Substitutions in a minibinder against a CdiI C-terminal domain-containing protein

The target is the CdiI C-terminal domain-containing protein from Terriglobus albidus.

Target sequence: MPFSISFRDEPDVIDEELRLAHGDLVIGTFHEELYANLFELSRADYEALWKLALETVLSGQKAALIVYYVSPEQSSNMEWWPMYPDGDIVYFQNQMPWHDRFPEPFSLDAPFALLHNRRTISEDTGDAISEWVVHRSAIEAFLSTFPASPSRPGEAS

Starting binder sequence: MPVTRDDLARAFRRFYAFVFFRLPLELQREIIRAFFGDDDGDGRGSAAPLGNLDELEPLLAEVVETRTDTPAAEELLALVRRYRR

Computed backbone of the complex, before any changes:
């Protein structure tokens, strides 16, 4: 089951005051298009945060792929895809956290500090929370091709 | 053709990307609460895509009526109208 997250090699999508980077998220057989807001974060900023998140989840700790960030002055919410490791399996969810319900302001210096532990049932509705899964090896394979890794040919990890 | 939860989620993410952040913050809050529901004490939005669509429909109608270049809002509104009622 593959995994990937990337921006397309396309010009930014421009619509008046909006500038968006068009991309794709693949989690096994699931595919979703991304439109990341470029007002505050560049494509490279998002990609660095994705790399950090993937490294964090492979270390056995929860992390999230941030796909849409705008500060609380302009938006009530941000969007991320949390990753919850459980042995060799990684569970993905999709969330739009509220800026004003965080116990402290979100910080790019500790981007996963406010991420809650995995829940599988919605407390509001009692419904199962949608999840997507891959084996950690799919993330390892993807990360080995990510632009900043590996730094030399043939390097062993 | 039946509208699925995945159809609604996809349309919402396009609306979120292209329209949502141009709206007043109070309208943003109402729309998120209507679509995802209210999260129980964790301070994050719900991953479940189906809160109260009866409340969502008039909010989207307002967006479509008051703005002229919002095809993502029109698409989401059309799907919401077909999904439940």
């Amino acid at each position: 089951m593959p995994f990937s997250i990337s921006f397309r090699d396309e010009p930014d999508v421009i619509d008046e005051e909006l500038r968006l980077a068009h991309g794709d998220l693949v989690i096994g057989t699931f595919h979703e298009e991304l439109y990341a807001n470029l007002f505050e974060l560049s494509r490279a900023d998002y990609e660095a945060l994705w790399k950090l998140a993937l490294e964090t989840v492979l270390s056995g700790q929860k992390a999230a792929l941030i796909v849409y960030y705008v500060s609380p002055e302009q938006s009530s919410n941000m969007e991320w895809w949390p990753m919850y490791p459980d042995g060799d399996i990684v569970y993905f969810q999709n969330q739009m956290p509220w800026h004003d319900r965080f116990p402290e302001p979100f910080s790019l210096d500790a981007p996963f500090a406010l991420l809650h532990n995995r829940r599988t049932i919605s407390e509001d509705t009692g419904d199962a929370i949608s999840e997507w899964v891959v084996h950690r090896s799919a993330i390892e394979a993807f990360l080995s091709t990510f632009p900043a890794s590996p730094s030399r040919p043939g390097e062993a990890s | 053709m039946p509208v699925t939860r995945d159809d609604l989620a996809r349309a919402f993410r396009r609306f979120y990307a292209f329209v949502f952040f141009r709206l007043p913050l109070e309208l943003q809050r109402e729309i998120i609460r209507a679509f995802f529901g209210d999260d129980d004490g964790d301070g994050r939005g719900s991953a479940a895509p189906l809160g109260n669509l009866d409340e969502l429909e008039p909010l989207l109608a307002e967006v479509v009526e008051t703005r002229t270049d919002t095809p993502a809002a029109e698409e989401l509104l059309a799907l919401v109208r077909r999904y439940r009622r």

All structures and effects described here come from computer prediction, and no binding was measured.

Variant F18L has lower predicted affinity than the starting design. Phe18, in the binder's first helix, packs against the target's Val13, Leu20 and Tyr35, whereas leucine only grazes Leu18 and Leu20. This largely hydrophobic patch seems to need the ring's reach, and the substitution is dropped.

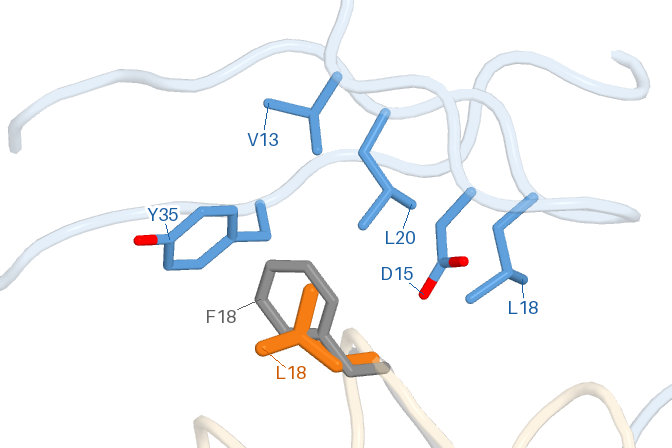
F18L beside target Val13, Leu20 and Tyr35, with the old side chain gray, the new one orange and target residues blue. Throughout, dashed lines are the polar contacts of just the one model drawn; some don't hold up in repeat predictions, and the text doesn't count them.

Should Y16H/F18M/Q28L be adopted, the target is expected to be held far more weakly. The substitutions replace Phe18, Tyr16 (which packs on target Tyr68 and Met96) and Gln28 (which hydrogen-bonds to the target's backbone). No reliable binding pose emerges, so the loss cannot be apportioned.

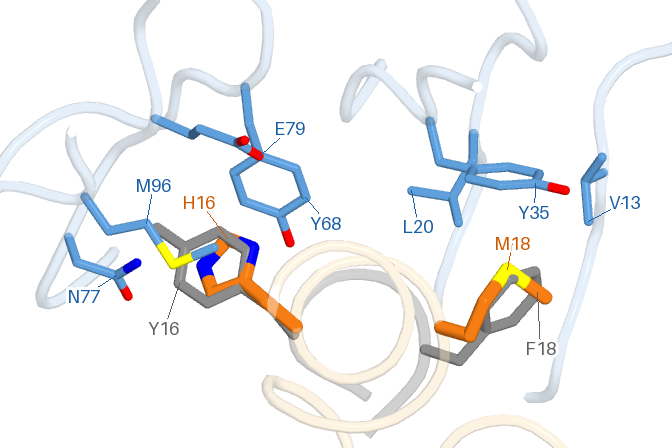
Y16H and F18M near target Tyr35, Tyr68, Asn77 and Met96.

With F12E/A17P installed, the binder is predicted to be inferior. Glutamate gives up Phe12's hydrophobic contact with target Met96. Pro17 still lies against target Tyr35, but proline can distort a helix. The pose shifts and binder Tyr16 loses its contacts with target Tyr68 and Asn77; either substitution could be responsible.

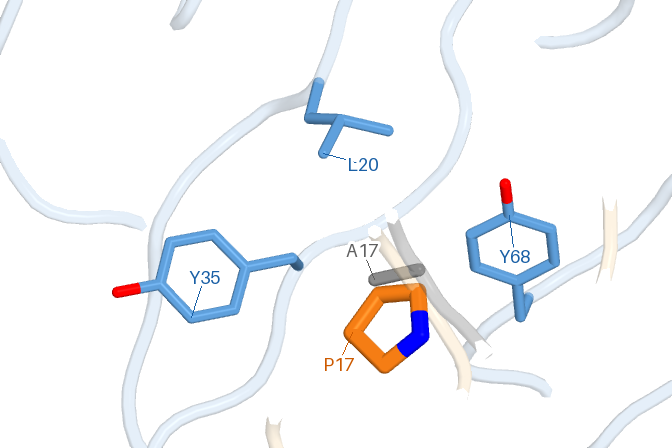
A17P with target Leu20, Tyr35 and Tyr68.

Should R10N/D42N be made, modelled recognition of the target continues about unaltered. Binder position 10 only brushes target Glu32 either way. In the binder's loop, neutral Asn42 forfeits the salt bridge to target Arg119, which appears dispensable. The starting design stays.

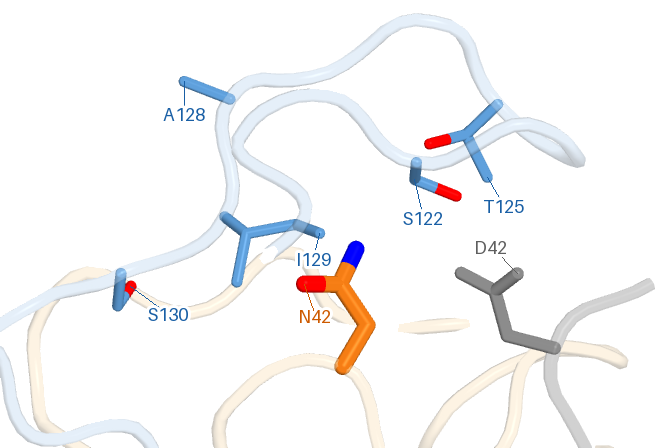
D42N near target Ser122 and Ile129, with the old binder laid onto the new pose.

D6R/F21I improves predicted affinity for the target. Asp6 had no stable contact, while Arg6 packs on target Phe30, hydrogen-bonds to the His31 backbone and pairs with negatively charged Glu32. Ile21 keeps the packing on target Val70 and Ser75 and trades Tyr68 for Gln74. Either may supply the gain, and both carry forward in the best design so far.

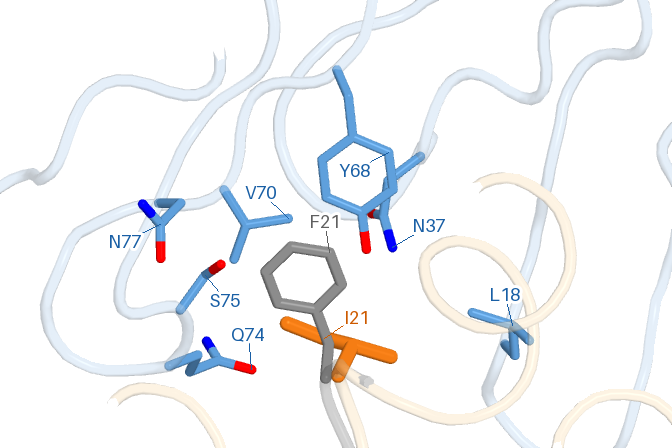
F21I among target Tyr68, Val70, Gln74 and Ser75.

F18E/I21P/D38E is likely a setback relative to that design. Glu18 brings charge to the hydrophobic patch and loses the ring's packing, while Pro21 loses contact with target Val70, Gln74 and Ser75. Glu38 preserves the salt bridge to target Arg101, so the helix substitutions are the likelier causes.

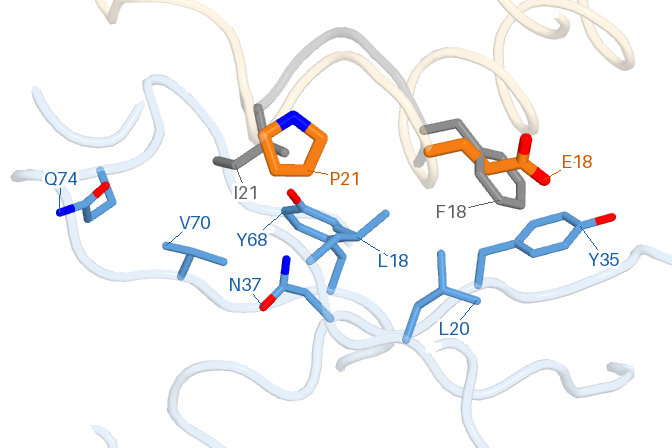
I21P and F18E near target Leu20, Tyr35, Val70 and Gln74.

Variant R29Q roughly matches the best design so far in computed affinity. In the binder's second helix, glutamine still packs on target Trp98 and replaces the salt bridge to Asp100 with a hydrogen bond. A long polar side chain seems sufficient, but Arg29 stays.

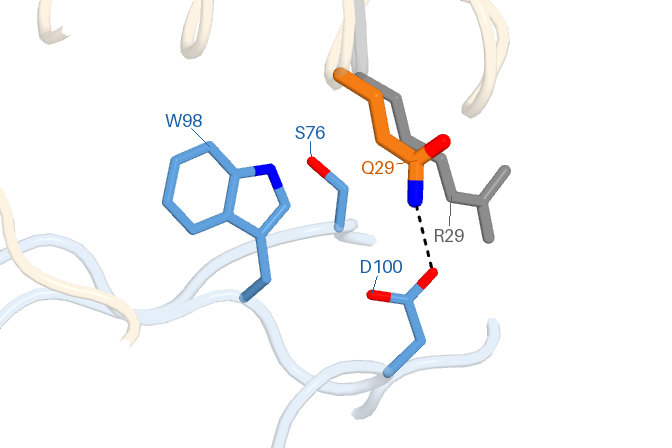
R29Q with target Trp98 and Asp100.

Should Q28L be adopted, the target is predicted to be held far more weakly. The binder's Gln28 amide hydrogen-bonds to the backbone of target Gln74 and Ser76, which leucine's side chain cannot do. Binder Leu25 also loses its packing on that loop. Gln28 thus looks like an anchor, and its loss may explain much of the result for Y16H/F18M/Q28L.

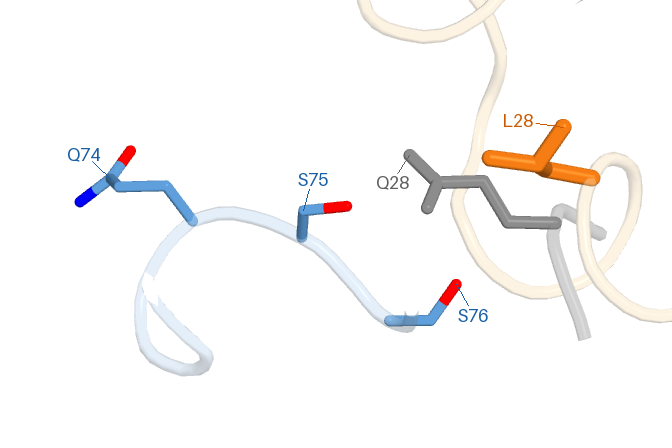
Q28L beside target Gln74, Ser75 and Ser76.

With G45S/A47R installed, the binder is expected to be about equivalent. Ser45, like the glycine, makes only glancing contact. Arg47 gains a salt bridge to target Glu32, a hydrogen bond to Asn94 and packing on Trp132. These contacts do not explain the unchanged outcome, and neither substitution is kept.

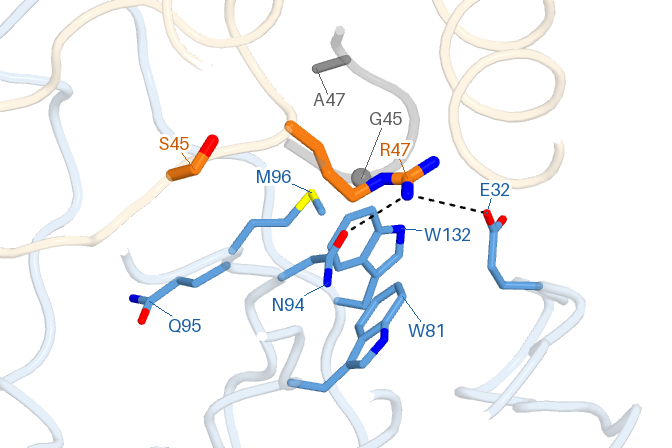
A47R and G45S near target Glu32, Asn94 and Trp132, with the old binder laid onto the new pose.

Should F20Y/D38P/D40E be made, predicted recognition stays much the same. Tyr20 adds hydrogen bonds to target Ser76 and Asn77, and Glu40 packs on Trp98, but Pro38 gives up the salt bridge to Arg101. Gains and losses may cancel, and the variant is set aside.

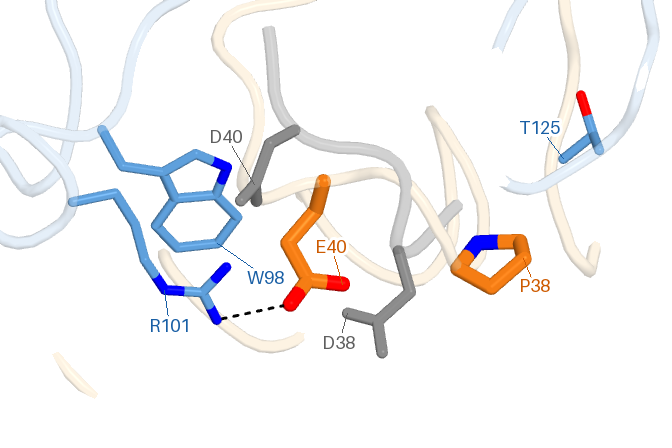
D40E and D38P near target Trp98 and Arg101, with the old binder laid onto the new pose.

F36Q/D39E/R44G raises computed affinity. At the end of the second helix, Gln36 surrenders the packing on target Met96. Glu39 gains a backbone hydrogen bond to target Trp98, and position 44 only skims Asn94 before and after. Glycine may let the loop settle more easily, though the contacts offer no clear explanation. All three join the best design so far.

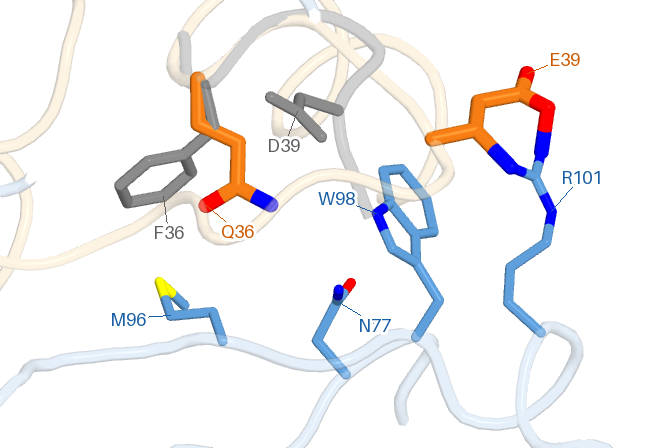
D39E and F36Q near target Met96 and Trp98, with the old binder laid onto the new pose.

R6I/Y16R/E39N is likely a step backward for predicted binding. Ile6 loses arginine's contacts, although binder Arg10 takes over those with target His31 and Glu32. Arg16 gains a salt bridge to target Glu79 but loses tyrosine's packing on Met96 and its hydrogen bond to the Asn77 backbone. Asn39 adds a hydrogen bond to target Ser122, so suspicion falls mainly on positions 6 and 16.

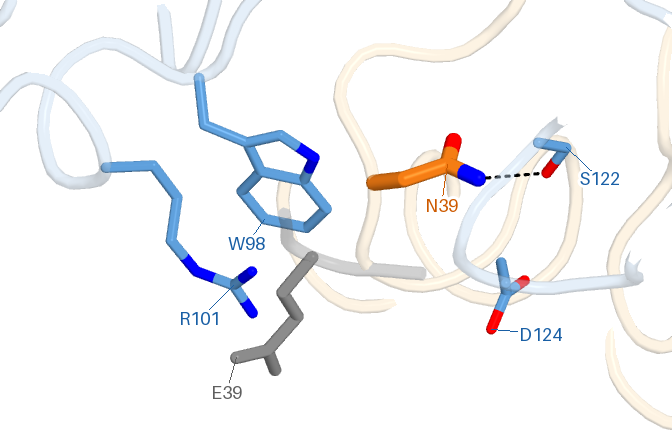
E39N with target Trp98, Ser122 and Asp124.

Variant A48D has higher predicted affinity than the best design so far. Alanine hardly reaches target Ser130, whereas aspartate accepts hydrogen bonds from both its side chain and its backbone, plausibly pinning the binder's loop. Elsewhere, binder Arg10 replaces Arg6 as a partner of target Glu32, and binder Arg13 packs on target Trp81. Asp48 is carried forward.

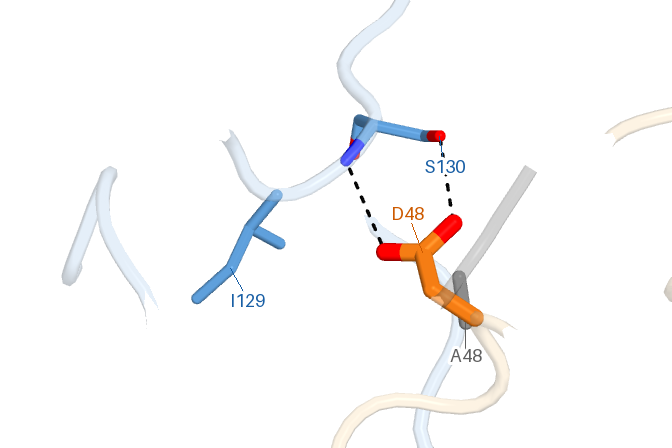
A48D beside target Ile129 and Ser130.

Should E39G be adopted, the target is expected to be held about equally tightly. Binder Glu39 now only brushes target Arg101 and Asp124, as does glycine. The side chain appears to contribute little, and the design stays as it is.

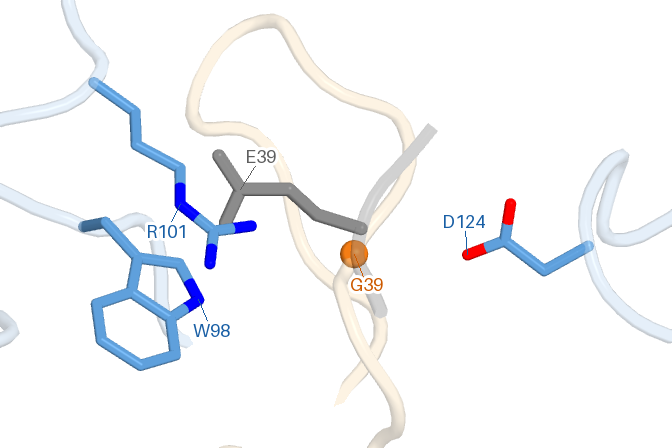
E39G near target Arg101 and Asp124.

With E39G/D42P installed, the binder is again predicted to be equivalent and is not kept. Gly39 remains peripheral. Pro42 loses the salt bridge to target Arg119, while the backbone of binder Asp40 gains a hydrogen bond to that residue. As with asparagine, position 42 seems to manage without its charge.

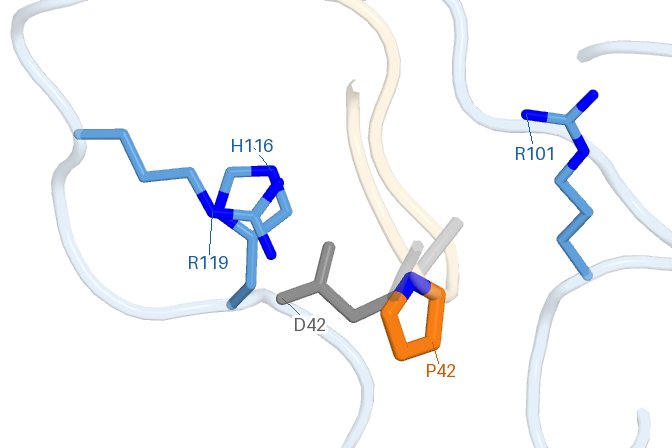
D42P near target His116 and Arg119.

Should G37A/S46F be made, modelled recognition deteriorates. Position 37 stays at the fringe of the interface. Phe46 adds packing on target Glu79 and Met96, but binder Arg13 loses its contacts with target Trp81 and the Glu33 backbone. The ring may crowd the first helix, or the loop may need the flexibility of Gly37.

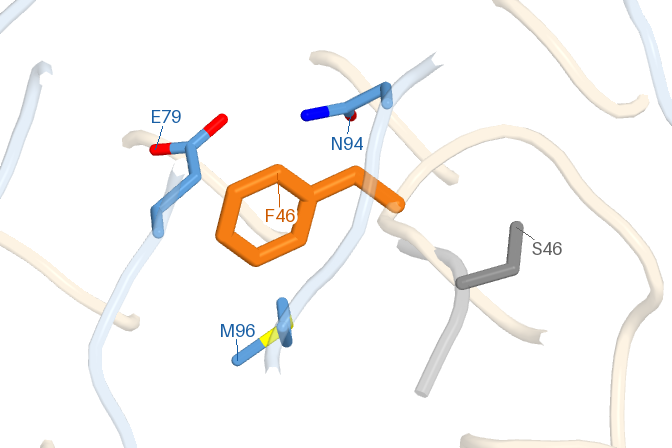
S46F with target Glu79, Asn94 and Met96, with the old binder laid onto the new pose.

Y16H/D42P/S46P weakens predicted affinity. His16 still packs on target Tyr68 and Met96 and hydrogen-bonds to Asn77, but no longer packs on that asparagine. Pro46, like Phe46, lies against target Glu79 and Met96, and binder Arg13 again leaves target Trp81. Pro42, here resting on target His116 and Arg119, was tolerated before, which points toward position 16 or 46.

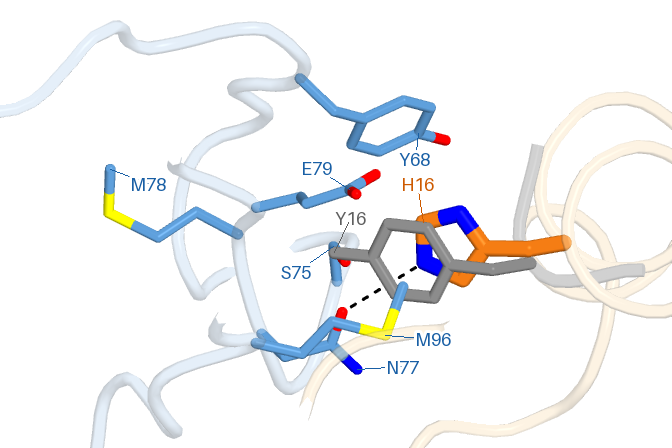
Y16H among target Tyr68, Asn77 and Met96.

The best design overall carries D6R/F21I/F36Q/D39E/R44G/A48D. It is predicted to bind far better than the starting design, with a confidently modelled interface.

Final binder sequence: MPVTRRDLARAFRRFYAFVFIRLPLELQREIIRAFQGDEDGDGGGSADPLGNLDELEPLLAEVVETRTDTPAAEELLALVRRYRR

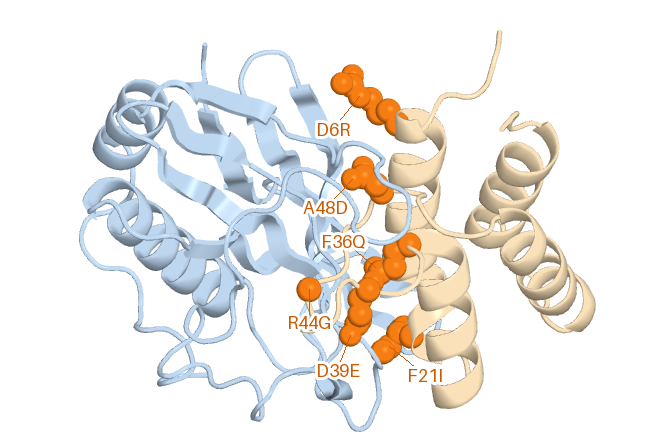
The final complex, with the target pale blue, the binder pale orange and side chains that differ from the start as orange spheres.

The predictions favor a binder with Gln28 bonded to the backbone of target Gln74 and Ser76, a large aromatic ring at position 18 against target Val13, Leu20 and Tyr35, and Asp48 bonded to target Ser130. Single substitutions support each of these. Combined variants suggest, less firmly, keeping Phe12 and Tyr16 on target Met96, isoleucine at position 21 against target Val70, and arginines in the first helix facing target Phe30 and Glu32.

The models are more relaxed about binder positions 29, 39 and 42, where charge can be removed at little predicted cost. They disfavor leucine at 18 or 28 and, on evidence from combined variants only, prolines in the first helix, glutamate at the hydrophobic positions 12 and 18, and phenylalanine or proline at 46.